User: What surface does this 63-residue minibinder cover on the Streptomyces anti-sigma factor antagonist?

Target: MDLHLETSQPREDVLVISIEGEVDVYTAPQLRDCFREQLQVGGTWGHVVLECSKVSFFDSTAIGVSVFILKSLRRRSPDGQLAVVVAAGGKIEKIMRITGLSKVYRVFESMDSCLAGLTPASVETPAA

Starting binder: SAEKFLKLFKSEESIREYFKLQVAKEERRRLLKEHGGDVRKAFAAYIERNENLRDAFEVLLAQ

In silico complex, binder last:
Amino acid sequence: MDLHLETSQPREDVLVISIEGEVDVYTAPQLRDCFREQLQVGGTWGHVVLECSKVSFFDSTAIGVSVFILKSLRRRSPDGQLAVVVAAGGKIEKIMRITGLSKVYRVFESMDSCLAGLTPASVETPAA
Amino acid sequence: SAEKFLKLFKSEESIREYFKLQVAKEERRRLLKEHGGDVRKAFAAYIERNENLRDAFEVLLAQ
Repeated sequence: MDLHLETSQPREDVLVISIEGEVDVYTAPQLRDCFREQLQVGGTWGHVVLECSKVSFFDSTAIGVSVFILKSLRRRSPDGQLAVVVAAGGKIEKIMRITGLSKVYRVFESMDSCLAGLTPASVETPAA
Repeated sequence: SAEKFLKLFKSEESIREYFKLQVAKEERRRLLKEHGGDVRKAFAAYIERNENLRDAFEVLLAQ
């Protein structure tokens, strides 16, 4: 099944990867490679957001990629957080709750609440 | 063993819900049959085969 990915940086400290479709064993490498490209390019971001409100399937392979992203983020930005934007009441929200990953990732129901909830990592340090 | 990860789930019902969300119906049925319908054993076997889940659950255990 097709996977559609887009990246954006709506805030200096926030990289957003917008995901649509199915993330499974066949498509998850595309998500991982997208993030690895952003790591190679670099930039100002310290937070990563996976915008998953249009994701229809999210299996253990997708979870594995999210863990890869989390571990990479922790090495790059100690104060950075991995956030996931989910459809309210959807499968991904349930997965995060049931597995307990919501204790490790920040989980939001909209991009607006996500951006409001993420403490600026780079804004507080530019004056130094 | 993968049995240590089962404690991350509050109940057998939570494990069943996870199975339904994450494992294709055909594979889920096969795993259950192989373990006499024992959801906990079937899930432990599934985790043992799935490095991605083991990695995620190790992060949770370390928290």

Reply: It covers a mostly helical patch. On the target, Phe58 and Asp59 lead into a helix bearing Ser60, Ile63 and Val67, beside a largely hydrophobic stretch including Ile95, Ile98, Thr99, Leu101 and Val104. All structures and outcomes here are computed, not measured, and may be mistaken.

User: Take the binder's Lys25 to Glu. Is that variant a predicted stronger binder than the starting sequence?

Reply: No, equivalent. Neither side chain keeps a steady contact with the target from helix 3, which may be why reversing the charge matters little.

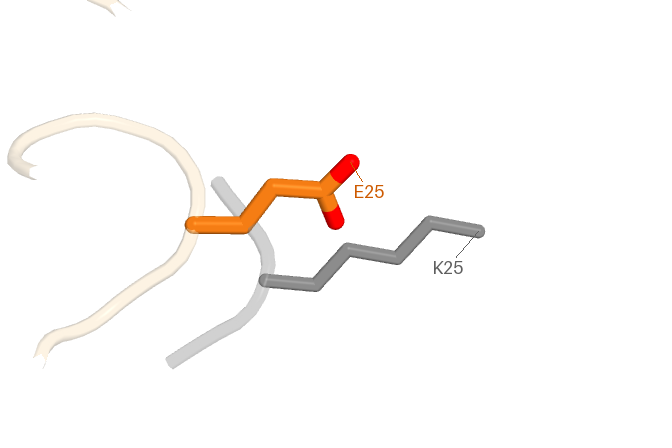
Lys25 to Glu, with the old side chain gray and the new orange; target residues, blue in these close-ups, are too distant to appear. Throughout, dashed lines are the polar contacts of just the one model drawn; the discussion ignores those that don't recur across predictions.

User: Tell me whether Ala56 to Gly gains or loses predicted affinity.

Reply: It loses affinity. Ala56, in binder helix 5, grazes the target's Ile63 and Val67, while the Gly variant cannot be placed reliably. Losing the methyl group may loosen both packing and helix.

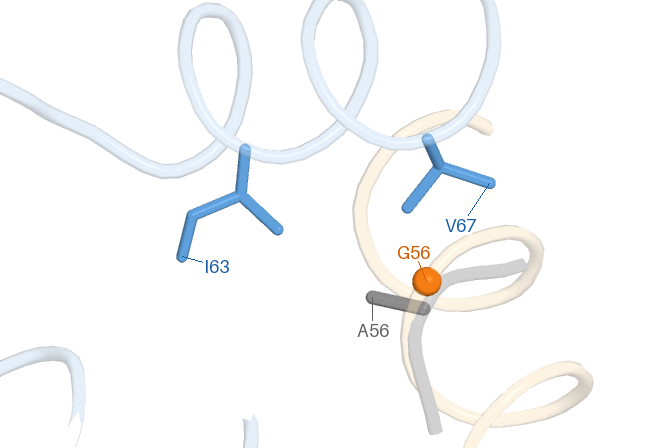
Ala56 to Gly, with target Ile63 and Val67.

User: Is the Val59 to Leu variant expected to bind less well than the parent sequence, the best so far?

Reply: No, better, so it becomes the parent sequence. Val59, in helix 5, only brushes the target's Val67, Leu70, Lys71, Arg74 and Val104. Leu settles against Val104, probably helped by its longer hydrophobic reach.

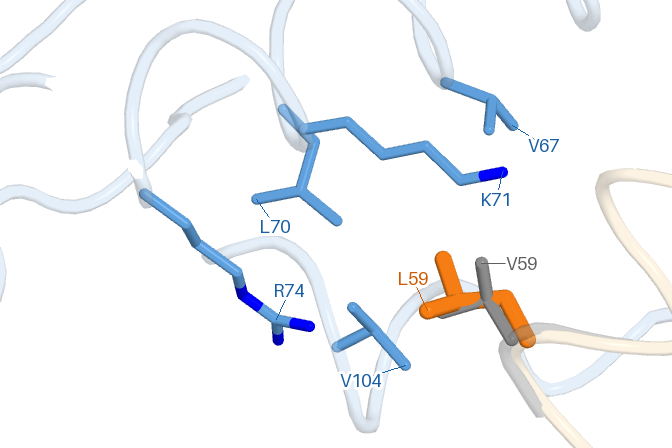
Val59 to Leu, with target Val67, Leu70, Lys71, Arg74 and Val104.

User: Does Glu17 to Ile make a stronger binder in the predictions?

Reply: No, much weaker. Glu17, in helix 2, rests against the target's Ile98, and with Ile no dependable binding arrangement emerges. Perhaps this spot needs a flexible chain with a polar tip.

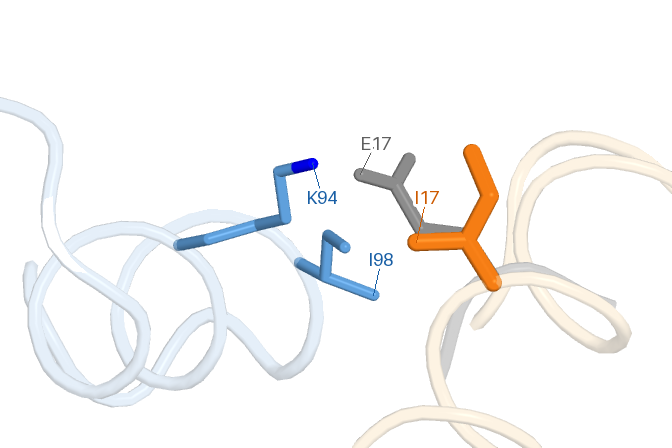
Glu17 to Ile, with target Lys94 and Ile98.

User: Does Tyr46 to Gln gain or lose modelled affinity?

Reply: It loses affinity. Tyr46, in helix 4, skims the target's Ser60, whereas Gln makes no lasting contact. Binder Leu21 and Leu59 gain contacts, but Tyr18 loses target Ile98 and Asn52 loses Ser60. The ring may help position its neighbours.

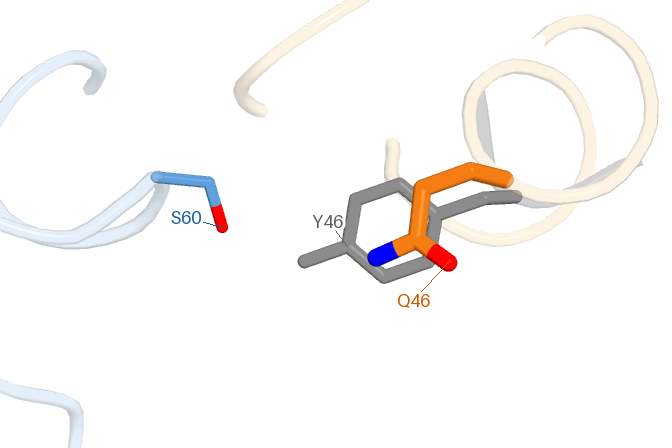
Tyr46 to Gln, with target Ser60.

User: Is Leu60 to Val predicted to bind less well?

Reply: No, better, and it is carried forward. This helix 5 position keeps the target's Gly100 and Leu101 but gives up Val104. Meanwhile, binder Ala56 gains target Leu101, Leu59 gains Val67, and Leu21 gains Lys94. The smaller side chain plausibly lets the helix sit closer.

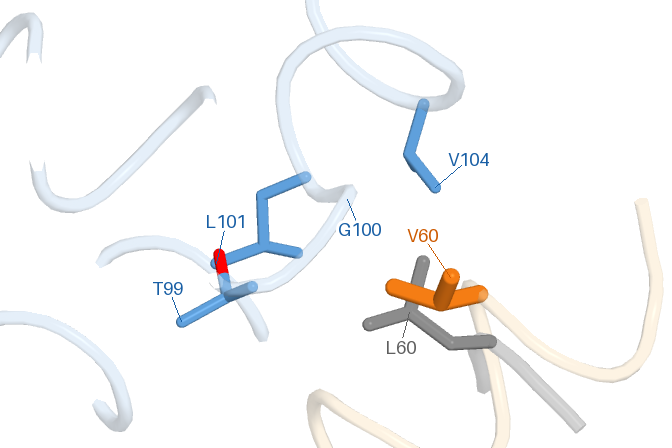
Leu60 to Val, with target Thr99, Gly100, Leu101 and Val104.

User: Is the Asn50 to Glu variant a stronger binder, as computed?

Reply: No, equivalent, so Asn stays. Both side chains hydrogen-bond from a binder loop to the target's Ser60, suggesting that the bond matters more than length or charge.

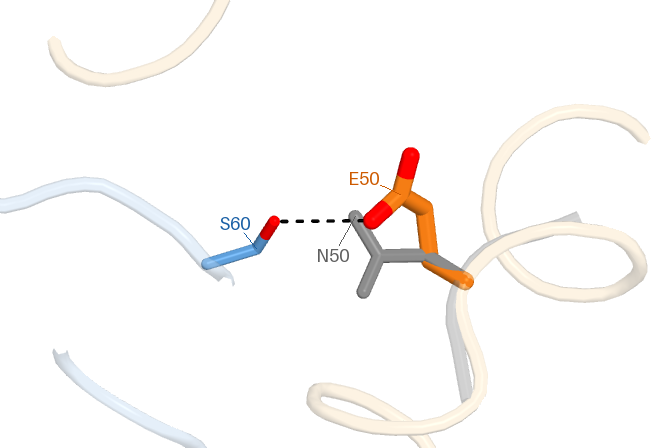
Asn50 to Glu, with target Ser60.

User: Tell me whether Phe57 to Tyr gains or loses predicted affinity.

Reply: It loses a great deal. Phe57, in helix 5, lies against the target's Thr99, but Tyr holds no steady contact. Binder Tyr46 gains target Ser60, while Leu21 loses Lys94 and Ala56 loses Leu101. The added hydroxyl may lack room or a polar partner.

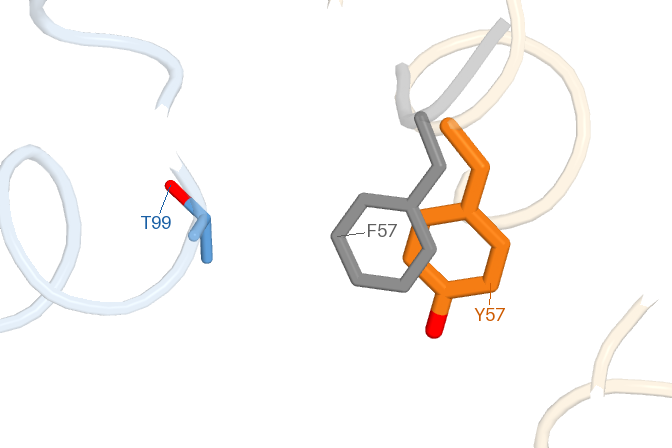
Phe57 to Tyr, with target Thr99.

User: Is the Ala56 to Ile variant expected to bind less well?

Reply: Yes, far less well. Ile keeps Ala's contact with the target's Leu101 and adds Ile63 and Val67, yet binder Gln63 loses Val104. Despite touching more, the bulkier group may wedge the helix away.

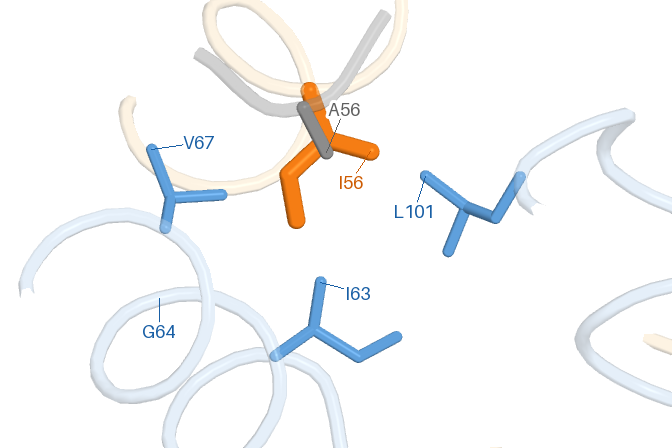
Ala56 to Ile, with target Ile63, Gly64, Val67 and Leu101.

User: Does Ala56 to Glu give a stronger predicted binder?

Reply: No, much weaker. Ala nestles against the target's Leu101, whereas the Glu variant's placement is uncertain. A charge probably suits these hydrophobic surroundings poorly. Taken with Gly and Ile, this suggests room for a methyl group and little more.

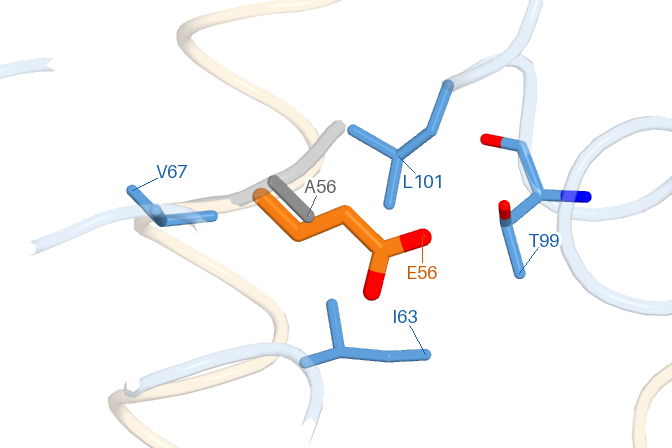
Ala56 to Glu, with target Ile63, Val67, Thr99 and Leu101.

User: Does the binder's Gln63 to Ala gain or lose computed affinity?

Reply: Neither; it is about unchanged, and Gln stays. This terminal residue leans on the target's Lys103 and Val104, which Ala only brushes, and binder Leu21 loses target Lys94. These contacts appear to contribute little.

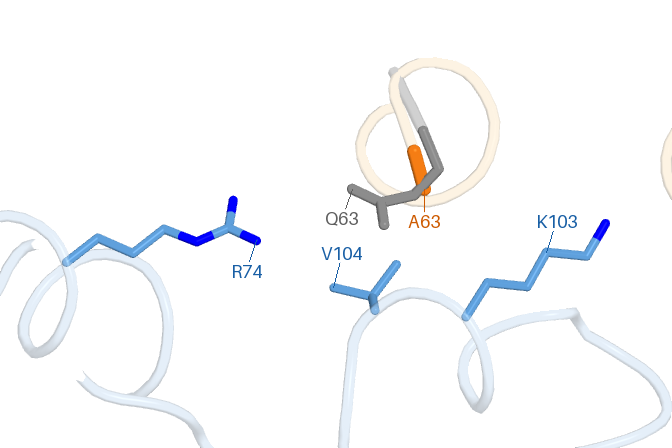
Gln63 to Ala, with target Arg74, Lys103 and Val104.

User: Is Asn50 to Leu modelled as binding less well?

Reply: Yes, far less well. The hydrogen bond to the target's Ser60 becomes a faint touch, while binder Leu21 loses target Lys94 and Ala56 loses Leu101. Since Glu is tolerated, the likely requirement is a polar partner for the serine hydroxyl.

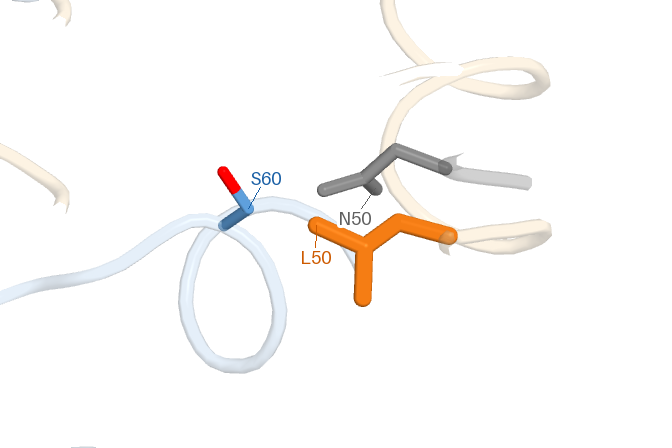
Asn50 to Leu, with target Ser60.

User: Is the Leu53 to Lys variant a stronger predicted binder?

Reply: No, much weaker. Leu53, in helix 5, presses against the target's Ser60, and the Lys variant has no trustworthy placement. Burying a charge here is probably costly.

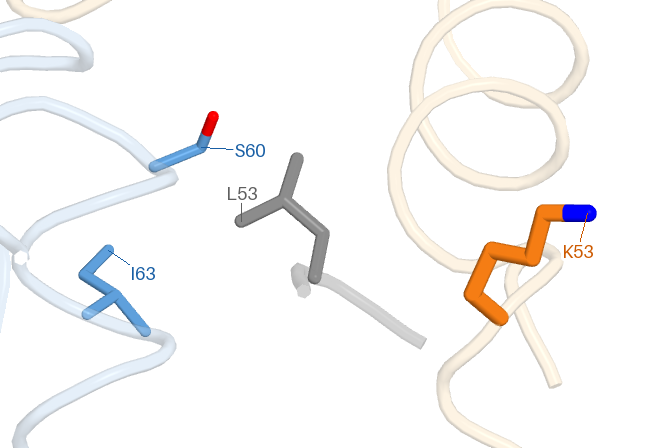
Leu53 to Lys, laid onto the parent sequence's pose, with target Ser60 and Ile63.

User: Tell me whether Glu3 to Asp gains or loses expected affinity.

Reply: Neither; it is essentially unchanged, so Glu stays. The substitution preserves the charge in helix 1, and neither residue steadily touches the target.

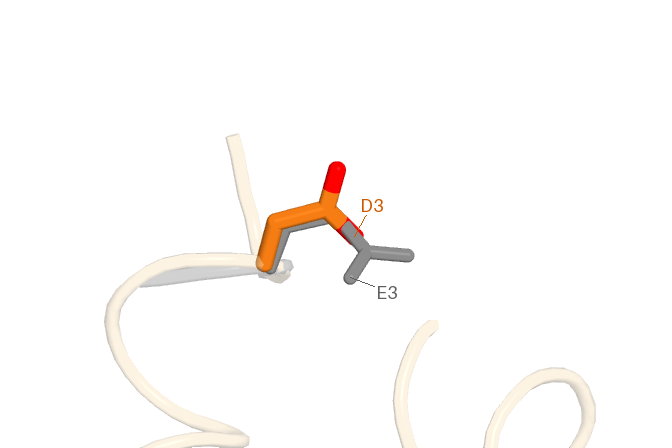
Glu3 to Asp, with no target residue near enough to draw.

User: Is the Tyr18 to Phe variant predicted to bind less well?

Reply: No, better, making it the parent sequence. From helix 2, Phe retains Tyr's contacts with the target's Ile98 and Thr99 and adds Ile63. Without the hydroxyl, the ring presumably fits this hydrophobic surface more comfortably.

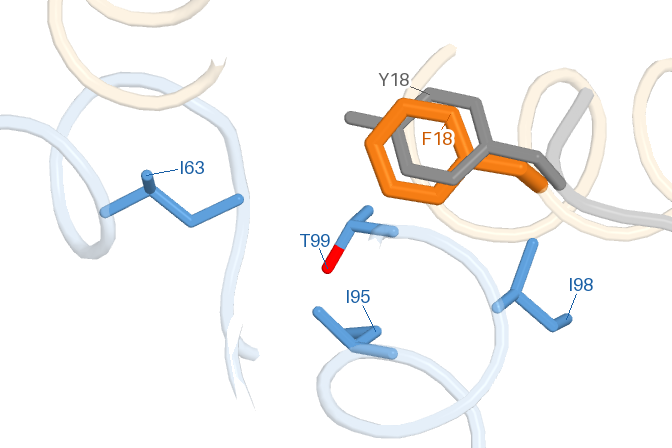
Tyr18 to Phe, with target Ile63, Ile95, Ile98 and Thr99.

User: Does Leu21 to Ile make a stronger binder in the model?

Reply: No, weaker. This helix 2 position trades the target's Lys91 for Ile95, and binder Phe18 loses target Ile63. Branching nearer the backbone may disturb the neighbouring ring's fit.

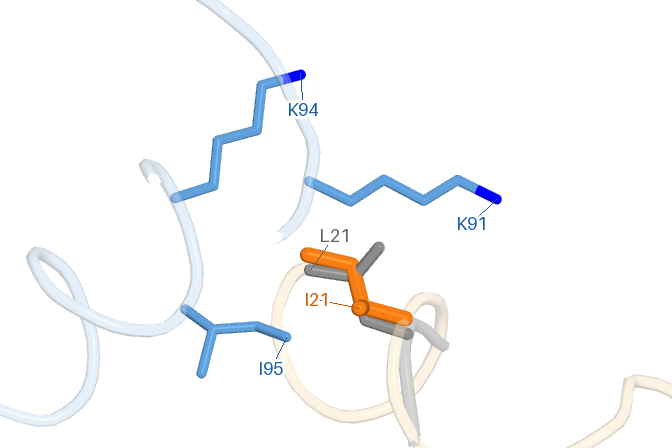
Leu21 to Ile, with target Lys91, Lys94 and Ile95.

User: On the current parent sequence, does Lys25 to Glu gain or lose predicted affinity?

Reply: Neither; it is about unchanged, so Lys stays. As before, neither residue has a steady partner on the target.

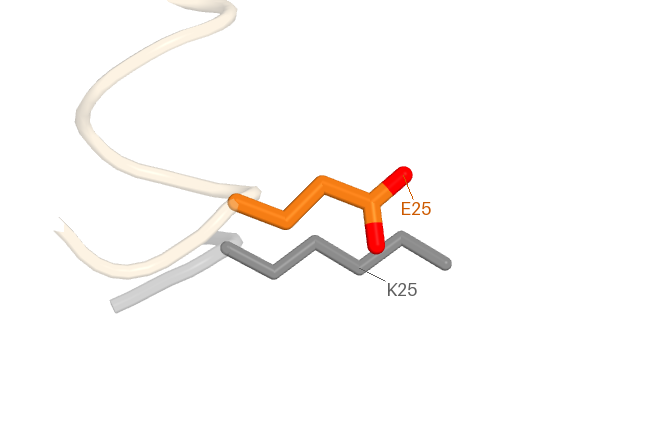
Lys25 to Glu, with no target residue close enough to show.

User: Which design comes out best overall?

Reply: The one combining Val59 to Leu, Leu60 to Val and Tyr18 to Phe. It is predicted to bind far better than the start, with a confidently modelled interface.

Final binder: SAEKFLKLFKSEESIREFFKLQVAKEERRRLLKEHGGDVRKAFAAYIERNENLRDAFELVLAQ

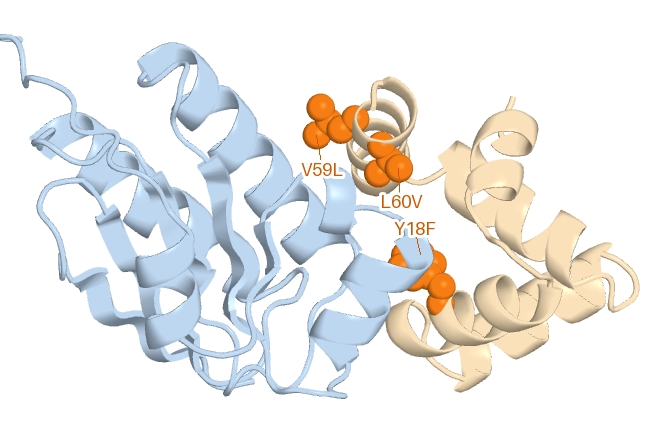
The final complex, with the target pale blue, the binder pale orange and the changed side chains as orange spheres.

User: What does this target want from a binder?

Reply: The predictions favor closely fitted hydrophobic side chains. On the binder, that means Phe18 and Phe57 against target Thr99, with Phe18 also reaching Ile63 and Ile98. It means Leu21 against Lys91, Leu53 against Ser60, Leu59 against Val67 and Val104, and compact Ala56 and Val60 against Leu101.

They also favor a hydrogen-bonding partner for target Ser60 at binder position 50, either Asn or Glu, and keeping Glu17 and Tyr46. Binder Gln22 bonds to the backbone of target Phe58 and Ser60, though no variant tests it. Binder positions 3, 25 and 63 tolerate the substitutions tried.

They disfavor ring hydroxyls at binder positions 18 and 57, Lys at 53, Ile at 17 or 21, Leu at 50, and Gly, bulk or charge at 56.